# Mutating a nanobody against an EFTu-like domain protein

Target, a translation elongation factor EFTu-like domain-containing protein (possibly a single domain of it): MVEEKIGIVEHFFTNVSVAAIKITDGELKVGDTVHFVGATTDFKQKIDSMEINRVPVQSVKPGDDVGIKVKERVREHDVVYKVPEE

Starting binder, a nanobody of 121 residues: QVQLVESGGGLVQAGGSLRLSCAASGFGDSIGYMRWYRQAPGKEREWVAAIDWEGGGTYYADSVKGRFTISRDNAKNTVYLQMNSLKPEDTAVYYCNVISIRGGRLLGSYWGQGTQVTVSA

Predicted complex (target, then binder):
């Protein structure tokens, strides 16, 4: 199944392993699975939590800047795709 | 209809060089990234190098930086890996990978069958 772009990584905070992601398309909810893809990046992760300005949120939409803890390093300009549910 | 064919592997003494090629067909304009991975016996597959297909930016794992060079020939849809100053720990099956992207959609991740590189002490 095709994965649709939902955002772009703007920054990676190495000390806390948090990706700052600009949401550009669609929507993303806690419990969704995303796929981080870039030149050096290729992994999927279920979203356990999201924050906007250090405040927990359950969903995000285009225009939001969201922080997500990631299990692997990501880089600026990596693209975030939403993995379709079955 | 898509196909990835690696070539150029072989046996070489430590300190030697090899050049790997990966020819991609069937992707049209959807190649986003081409990458090399490797897998040594009993180990997990690991990323080695990548090239951003349109922009030409290149990226390397720390273990190969300064020794390996990734390059491309867009006319042939072929990526190369020049491997210099080879060490026995570079021994592995090397895999070519394409990340296929079009119009903001991830179409898939595609793998070749691999080519063996063996570096003797």
């Amino acid at each position: 199944m095709v994965e649709e772009k939902i955002g772009i990584v703007e920054h990676f905070f190495t000390n806390v392993s948090v990706a700052a992601i600009k949401i550009t398309d669609g929507e993303l909810k806690v419990g969704d699975t995303v796929h981080f893809v870039g030149a050096t990046t290729d992994f999927k992760q279920k979203i356990d939590s999201m924050e906007i300005n250090r405040v927990p949120v359950q969903s995000v939409k285009p225009g939001d800047d969201v922080g997500i803890k990631v299990k692997e390093r990501v880089r600026e300009h990596d693209v975030v795709y939403k993995v379709p549910e079955e | 209809q898509v196909q990835l064919v690696e070539s150029g592997g072989g046996l070489v003494q430590a300190g030697g060089s090899l050049r790997l090629s990966c020819a991609a067909s069937g992707f049209g304009d959807s190649i986003g990234y081409m990458r090399w991975y490797r897998q040594a016996p009993g180990k997990e597959r690991e990323w080695v190098a990548a090239i951003d297909w349109e922009g030409g930016g290149t990226y390397y794992a720390d273990s190969v930086k300064g020794r390996f060079t990734i390059s491309r020939d867009n006319a042939k849809n072929t990526v190369y890996l020049q491997m210099n100053s080879l060490k026995p720990e570079d021994t592995a099956v090397y895999y070519c990978n394409v990340i296929s992207i079009r119009g903001g959609r991830l179409l898939g991740s595609y793998w070749g069958q691999g080519t063996q590189v063996t570096v003797s002490a």

The site on the target includes an N-terminal stretch from V2 to K5, the strand residues H35, V37, G38 and Y81, and a short loop, A39 and T40, that leads into T41 and D42. The nanobody's CDR3 lies along the N-terminal stretch, while CDR1, CDR2 and framework residue W47 gather around the loop. Numbering runs sequentially along each chain and follows no antibody scheme.

All structures and binding outcomes here come from computation, not measurement. Each variant is made from, and compared with, the best design so far, called the template.

## A50V

How does A50V affect the binder's affinity for the target? Predicted affinity increases. In CDR2, both alanine and valine rest against target A39. The partner is unchanged, so the gain may come from valine's two extra methyl groups filling the space beside this small residue. A50V joins the template.

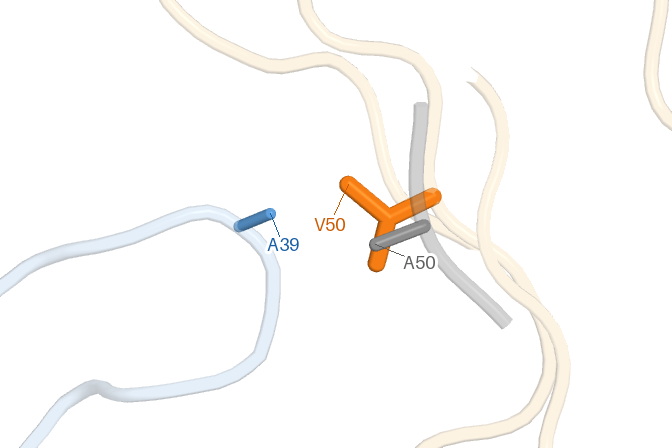
A50V beside target A39, with the old side chain in gray, the new one in orange and the target in blue. The close-ups each come from a single predicted structure, whose polar contacts are dashed; the text counts only contacts that most of the models share.

## R105K

Does R105K compromise recognition of the target? No, predicted recognition is unaffected. At this CDR3 position, lysine does what arginine does, lying against target V2 and E4 and forming a salt bridge with E4. Binder R35 also picks up packing against target D42, to no evident benefit. The template keeps R105.

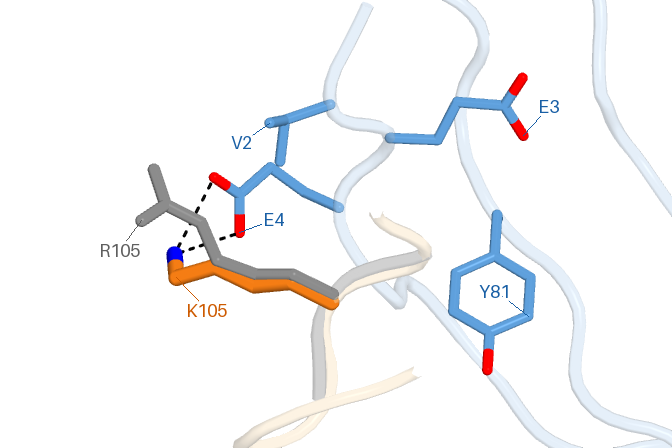
R105K with target V2, E3, E4 and Y81.

## Y33D and L106Q

Would one expect the variant with Y33D and L106Q to bind less well than the template? Yes, far weaker binding is predicted. In the template, binder Y33 covers target G38 and A39, while binder L106 sits against target E3, H35, V37 and Y81 and shares a backbone hydrogen bond with E3.

The variant cannot be placed reliably on the target. Putting a charged and a polar group into two packing positions probably costs nonpolar contact, though the loss cannot be divided between the mutations. Neither is kept.

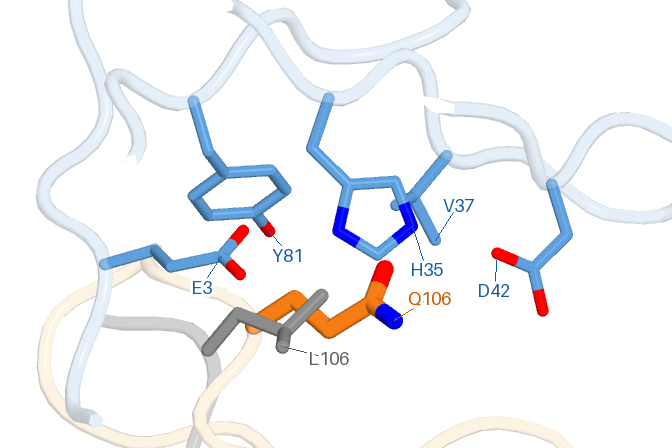
L106Q, with the variant overlaid on the template's pose, near target E3, H35, V37, D42 and Y81.

## I99E

True or false: I99E would boost affinity for the target? True, predicted affinity goes up. Isoleucine at this CDR3 position only grazes target V37 and D42. Glutamate brings a negative charge close to target D42, which would normally be unfavorable, so its own contacts do not explain the gain. Binder Y33 now also reaches target V37, suggesting a helpful local adjustment. I99E is carried forward.

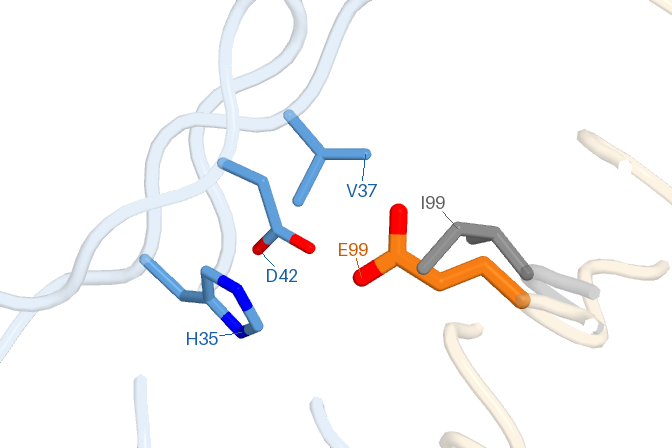
I99E with target H35, V37 and D42.

## E99H

Can you tell whether E99H damages the interface? No damage is predicted; binding likely holds. Histidine removes the like-charge pairing with target D42 and settles against both V37 and D42, but binder R35 loses its salt bridge to that aspartate. These effects may cancel. The template retains E99.

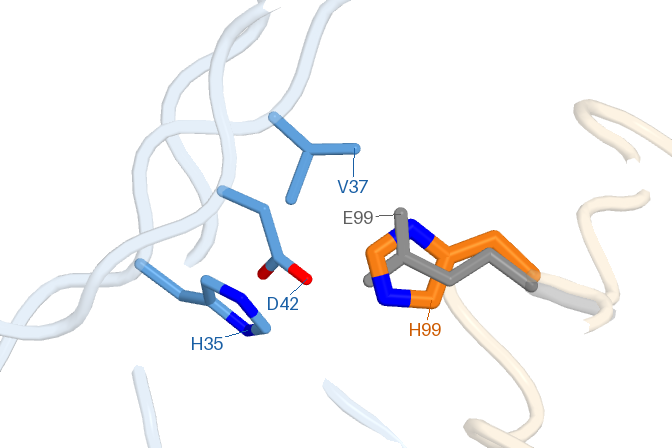
E99H with target H35, V37 and D42.

## E99K

Might E99K make this a weaker binder? Yes, it is predicted to be weaker. Lysine replaces the like-charge pairing with packing and a salt bridge to target D42, and binder R35 gains a hydrogen bond to the backbone of target T41. These contacts look favorable and leave the decline unexplained. In general, an exposed salt bridge may not repay the cost of stripping water from its charges. The mutation is dropped.

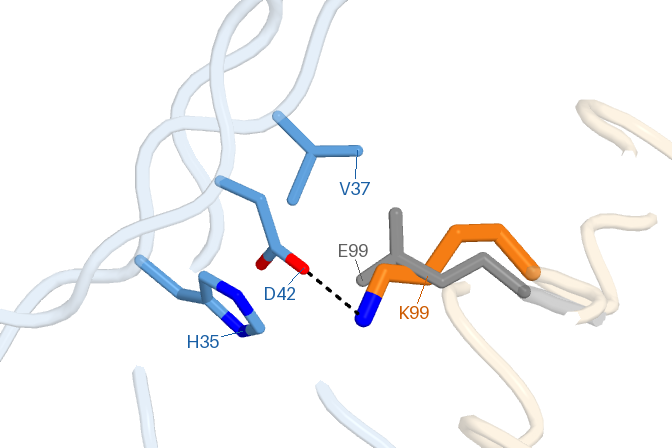
E99K with target H35, V37 and D42.

## G104D and L106Y

What do G104D and L106Y together do to affinity? Computed affinity increases. Both CDR3 positions keep their backbone hydrogen bonds, 104 with target K5 and 106 with target E3. The new aspartate adds packing against target K5, although it also approaches the like charge of target D25.

The tyrosine meets the same target residues as leucine (E3, H35, V37 and Y81), and its broad ring may cover them more fully. Either mutation or both could account for the gain, and both enter the template.

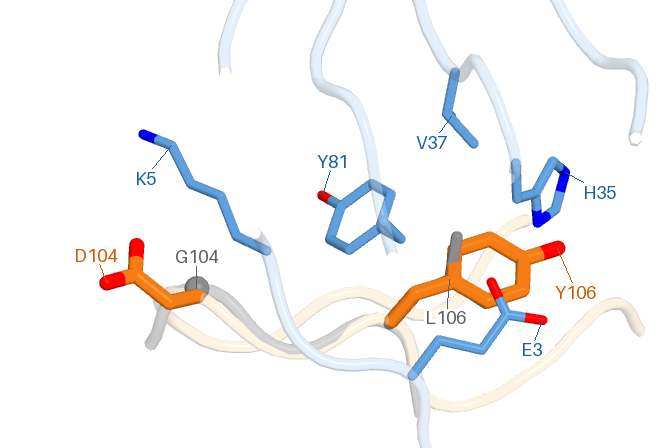
G104D and L106Y with target E3, K5, H35, V37 and Y81.

## Y33S and R35L

Do Y33S and R35L compromise recognition of the target? Yes, modelled recognition is severely compromised. In the template's CDR1, Y33 lies across target V37, G38 and A39, and R35 hydrogen-bonds to the backbone of target G38 and A39. Serine is too small to replace the ring, and leucine's side chain cannot donate hydrogen bonds. Either loss could explain why no dependable binding arrangement emerges. The template is unchanged.

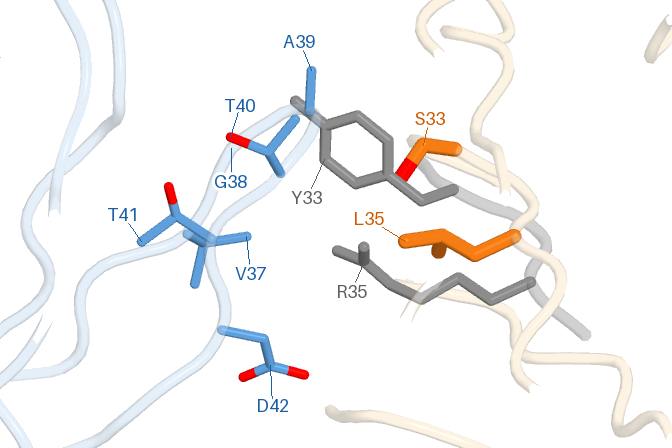
Y33S and R35L with the target stretch from V37 to D42.

## R105Y

Would one anticipate weaker binding from the R105Y variant? No, comparable binding is predicted. Tyrosine gives up the salt bridge with target E4 but still lies against target V2 and E4. Taken with the lysine result, this suggests that packing matters more here than charge. R105 stays.

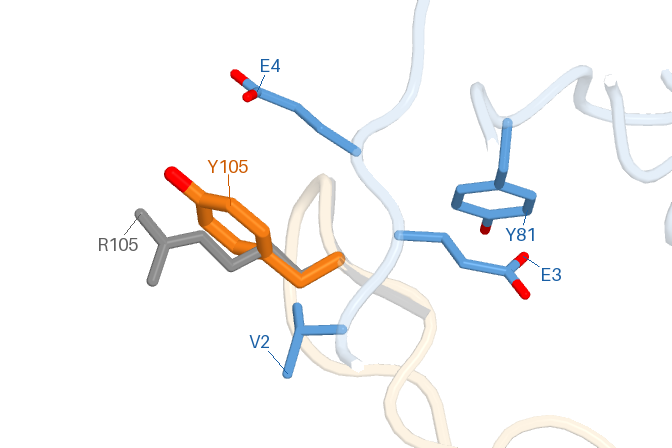
R105Y with target V2, E3, E4 and Y81.

## Y106N

True or false: Y106N would raise the binder's affinity? False; predicted affinity falls sharply. Tyrosine spans target E3, H35, V37 and Y81, whereas asparagine holds no consistent contact, not even the backbone hydrogen bond to E3. The binder shifts position, and its R105 loses the salt bridge with target E4. A large, mostly nonpolar side chain at 106 appears to anchor CDR3. The template keeps Y106.

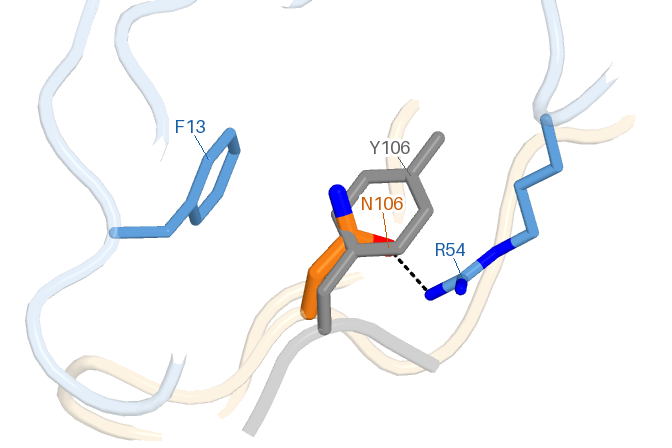
Y106N, with the template overlaid on the variant's pose, near target F13 and R54.

## V50I

Can you say whether V50I harms the interface? Binding is predicted to hold. Isoleucine keeps valine's contact with target A39 and extends to target T40. Valine seems already to supply the useful bulk, so the extra reach brings no clear return. V50 remains.

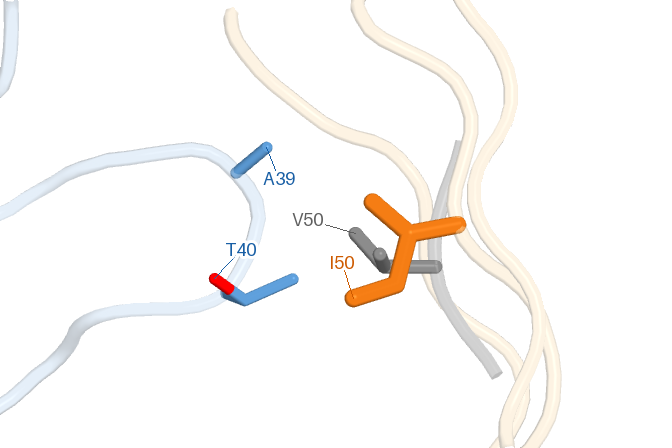
V50I with target A39 and T40.

## L107T

Does L107T make this nanobody a weaker binder? Yes, weaker binding is predicted. Both side chains touch target V2 from CDR3. Threonine is shorter and more polar than leucine, so it probably makes a poorer hydrophobic partner for that valine. The template retains L107.

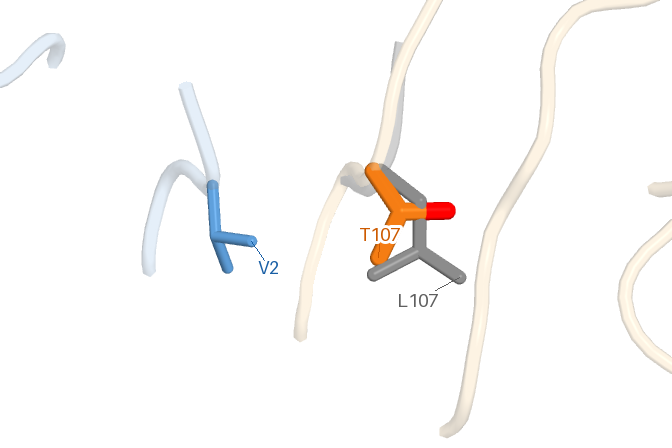
L107T beside target V2.

## Y33Q and V50I

What is the effect of Y33Q with V50I on affinity? Predicted affinity decreases greatly. The template's Y33 covers target V37, G38 and A39, and its V50 meets A39, but the variant has no trustworthy placement. Because V50I alone makes little difference on this same template, Y33Q is the likely cause. Flexible, polar glutamine is presumably a poor substitute for a flat ring over these small residues. Neither mutation is adopted.

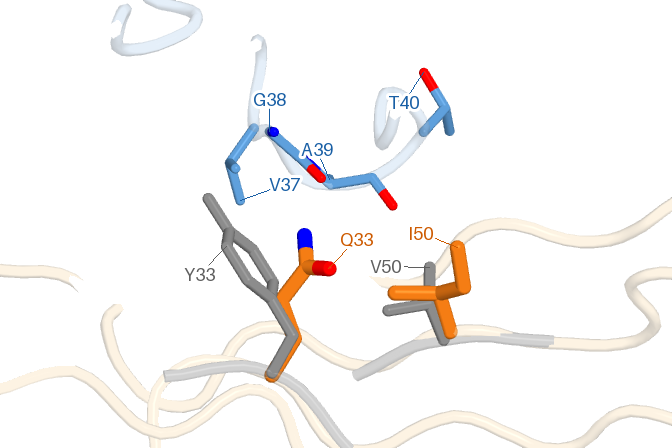
Y33Q and V50I, overlaid on the template's pose, with target V37, G38, A39 and T40.

## E99D and I101L

Do E99D and I101L impair recognition of the target? Yes, predicted recognition suffers badly. Aspartate, like glutamate, sits near the negative charge of target D42. Binder I101 brushes target V37 and Y81, while leucine brushes only Y81. Such small contact changes do not explain so large a loss. Side-chain length or branching may influence the shape of CDR3, but neither mutation is tested alone. Both are discarded.

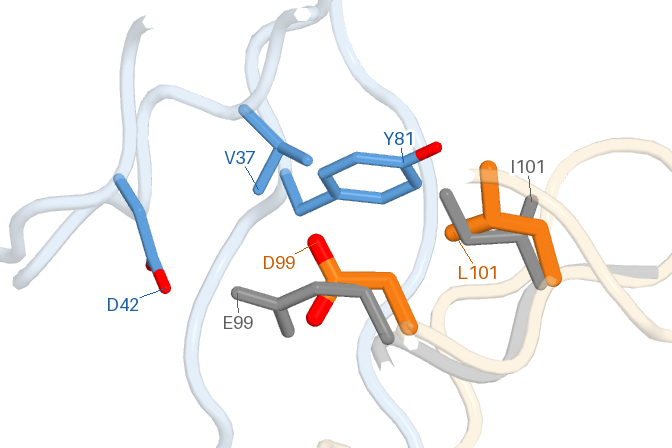
E99D and I101L with target V37, D42 and Y81.

## E99R

Would one expect the E99R variant to bind less well than the template? Yes, much weaker binding is expected. Arginine turns the like-charge pairing with target D42 into a salt bridge, yet fares poorly, as lysine does. The contacts give no reason. One possibility is that a long, positive side chain sits uneasily near the binder's own R35. E99 stays.

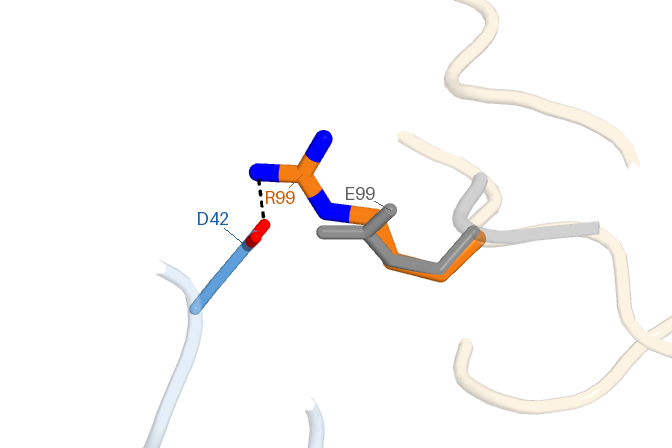
E99R beside target D42.

## I101V and D104T

True or false: I101V with D104T would boost affinity? False; computed affinity goes down. Valine at 101 loses isoleucine's faint contact with target V37 and keeps the one with Y81. Threonine at 104 preserves the backbone hydrogen bond and packing with target K5, and removes the negative charge near target D25. Less bulk at 101 or less attraction to the positive K5 could be responsible, and this variant cannot separate them. Neither mutation is kept.

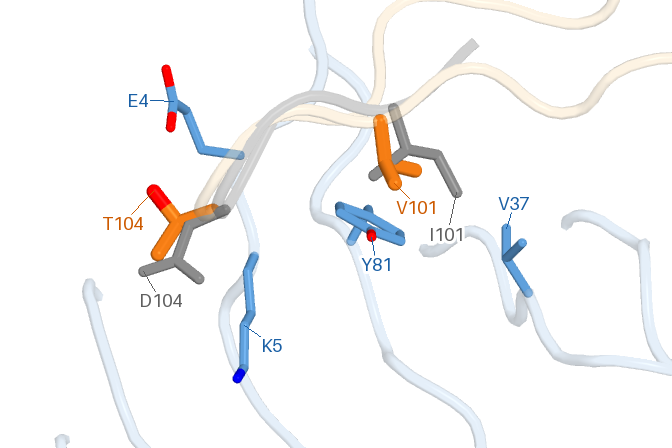
I101V and D104T with target E4, K5, V37 and Y81.

## The final design: A50V, I99E, G104D and L106Y

The best design is the template carrying these four mutations. It is predicted to bind far better than the starting nanobody, and its interface is modelled with confidence.

Final sequence: QVQLVESGGGLVQAGGSLRLSCAASGFGDSIGYMRWYRQAPGKEREWVAVIDWEGGGTYYADSVKGRFTISRDNAKNTVYLQMNSLKPEDTAVYYCNVESIRGDRYLGSYWGQGTQVTVSA

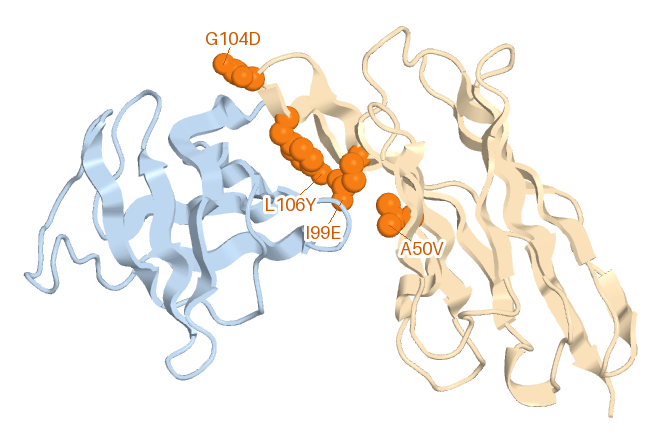
The whole final complex, with the target in pale blue, the binder in pale orange and the side chains that differ from the start as orange spheres.

## What this target wants from a binder

The predictions favor packing on two neighboring patches. On the first, binder position 106 needs a large hydrophobic or aromatic side chain, such as leucine or tyrosine, over target E3, H35, V37 and Y81. Backbone hydrogen bonds from binder 104 and 106 hold CDR3 along target K5 and E3, and leucine at 107 suits target V2 better than threonine does. Binder position 105 accepts arginine, lysine or tyrosine.

On the second patch, target V37 to T40, the predictions favor tyrosine at binder position 33 and valine or isoleucine at 50. Binder R35 supplies hydrogen bonds to the target backbone and seems worth keeping, as do I101 and D104 in CDR3, though none is mutated alone. Binder W47 and Y59 also touch the target loop but remain untested.

The predictions argue against smaller polar residues at binder positions 33 and 106. They also argue against lysine or arginine at 99, where glutamate or histidine does better, however inviting a salt bridge to target D42 may look.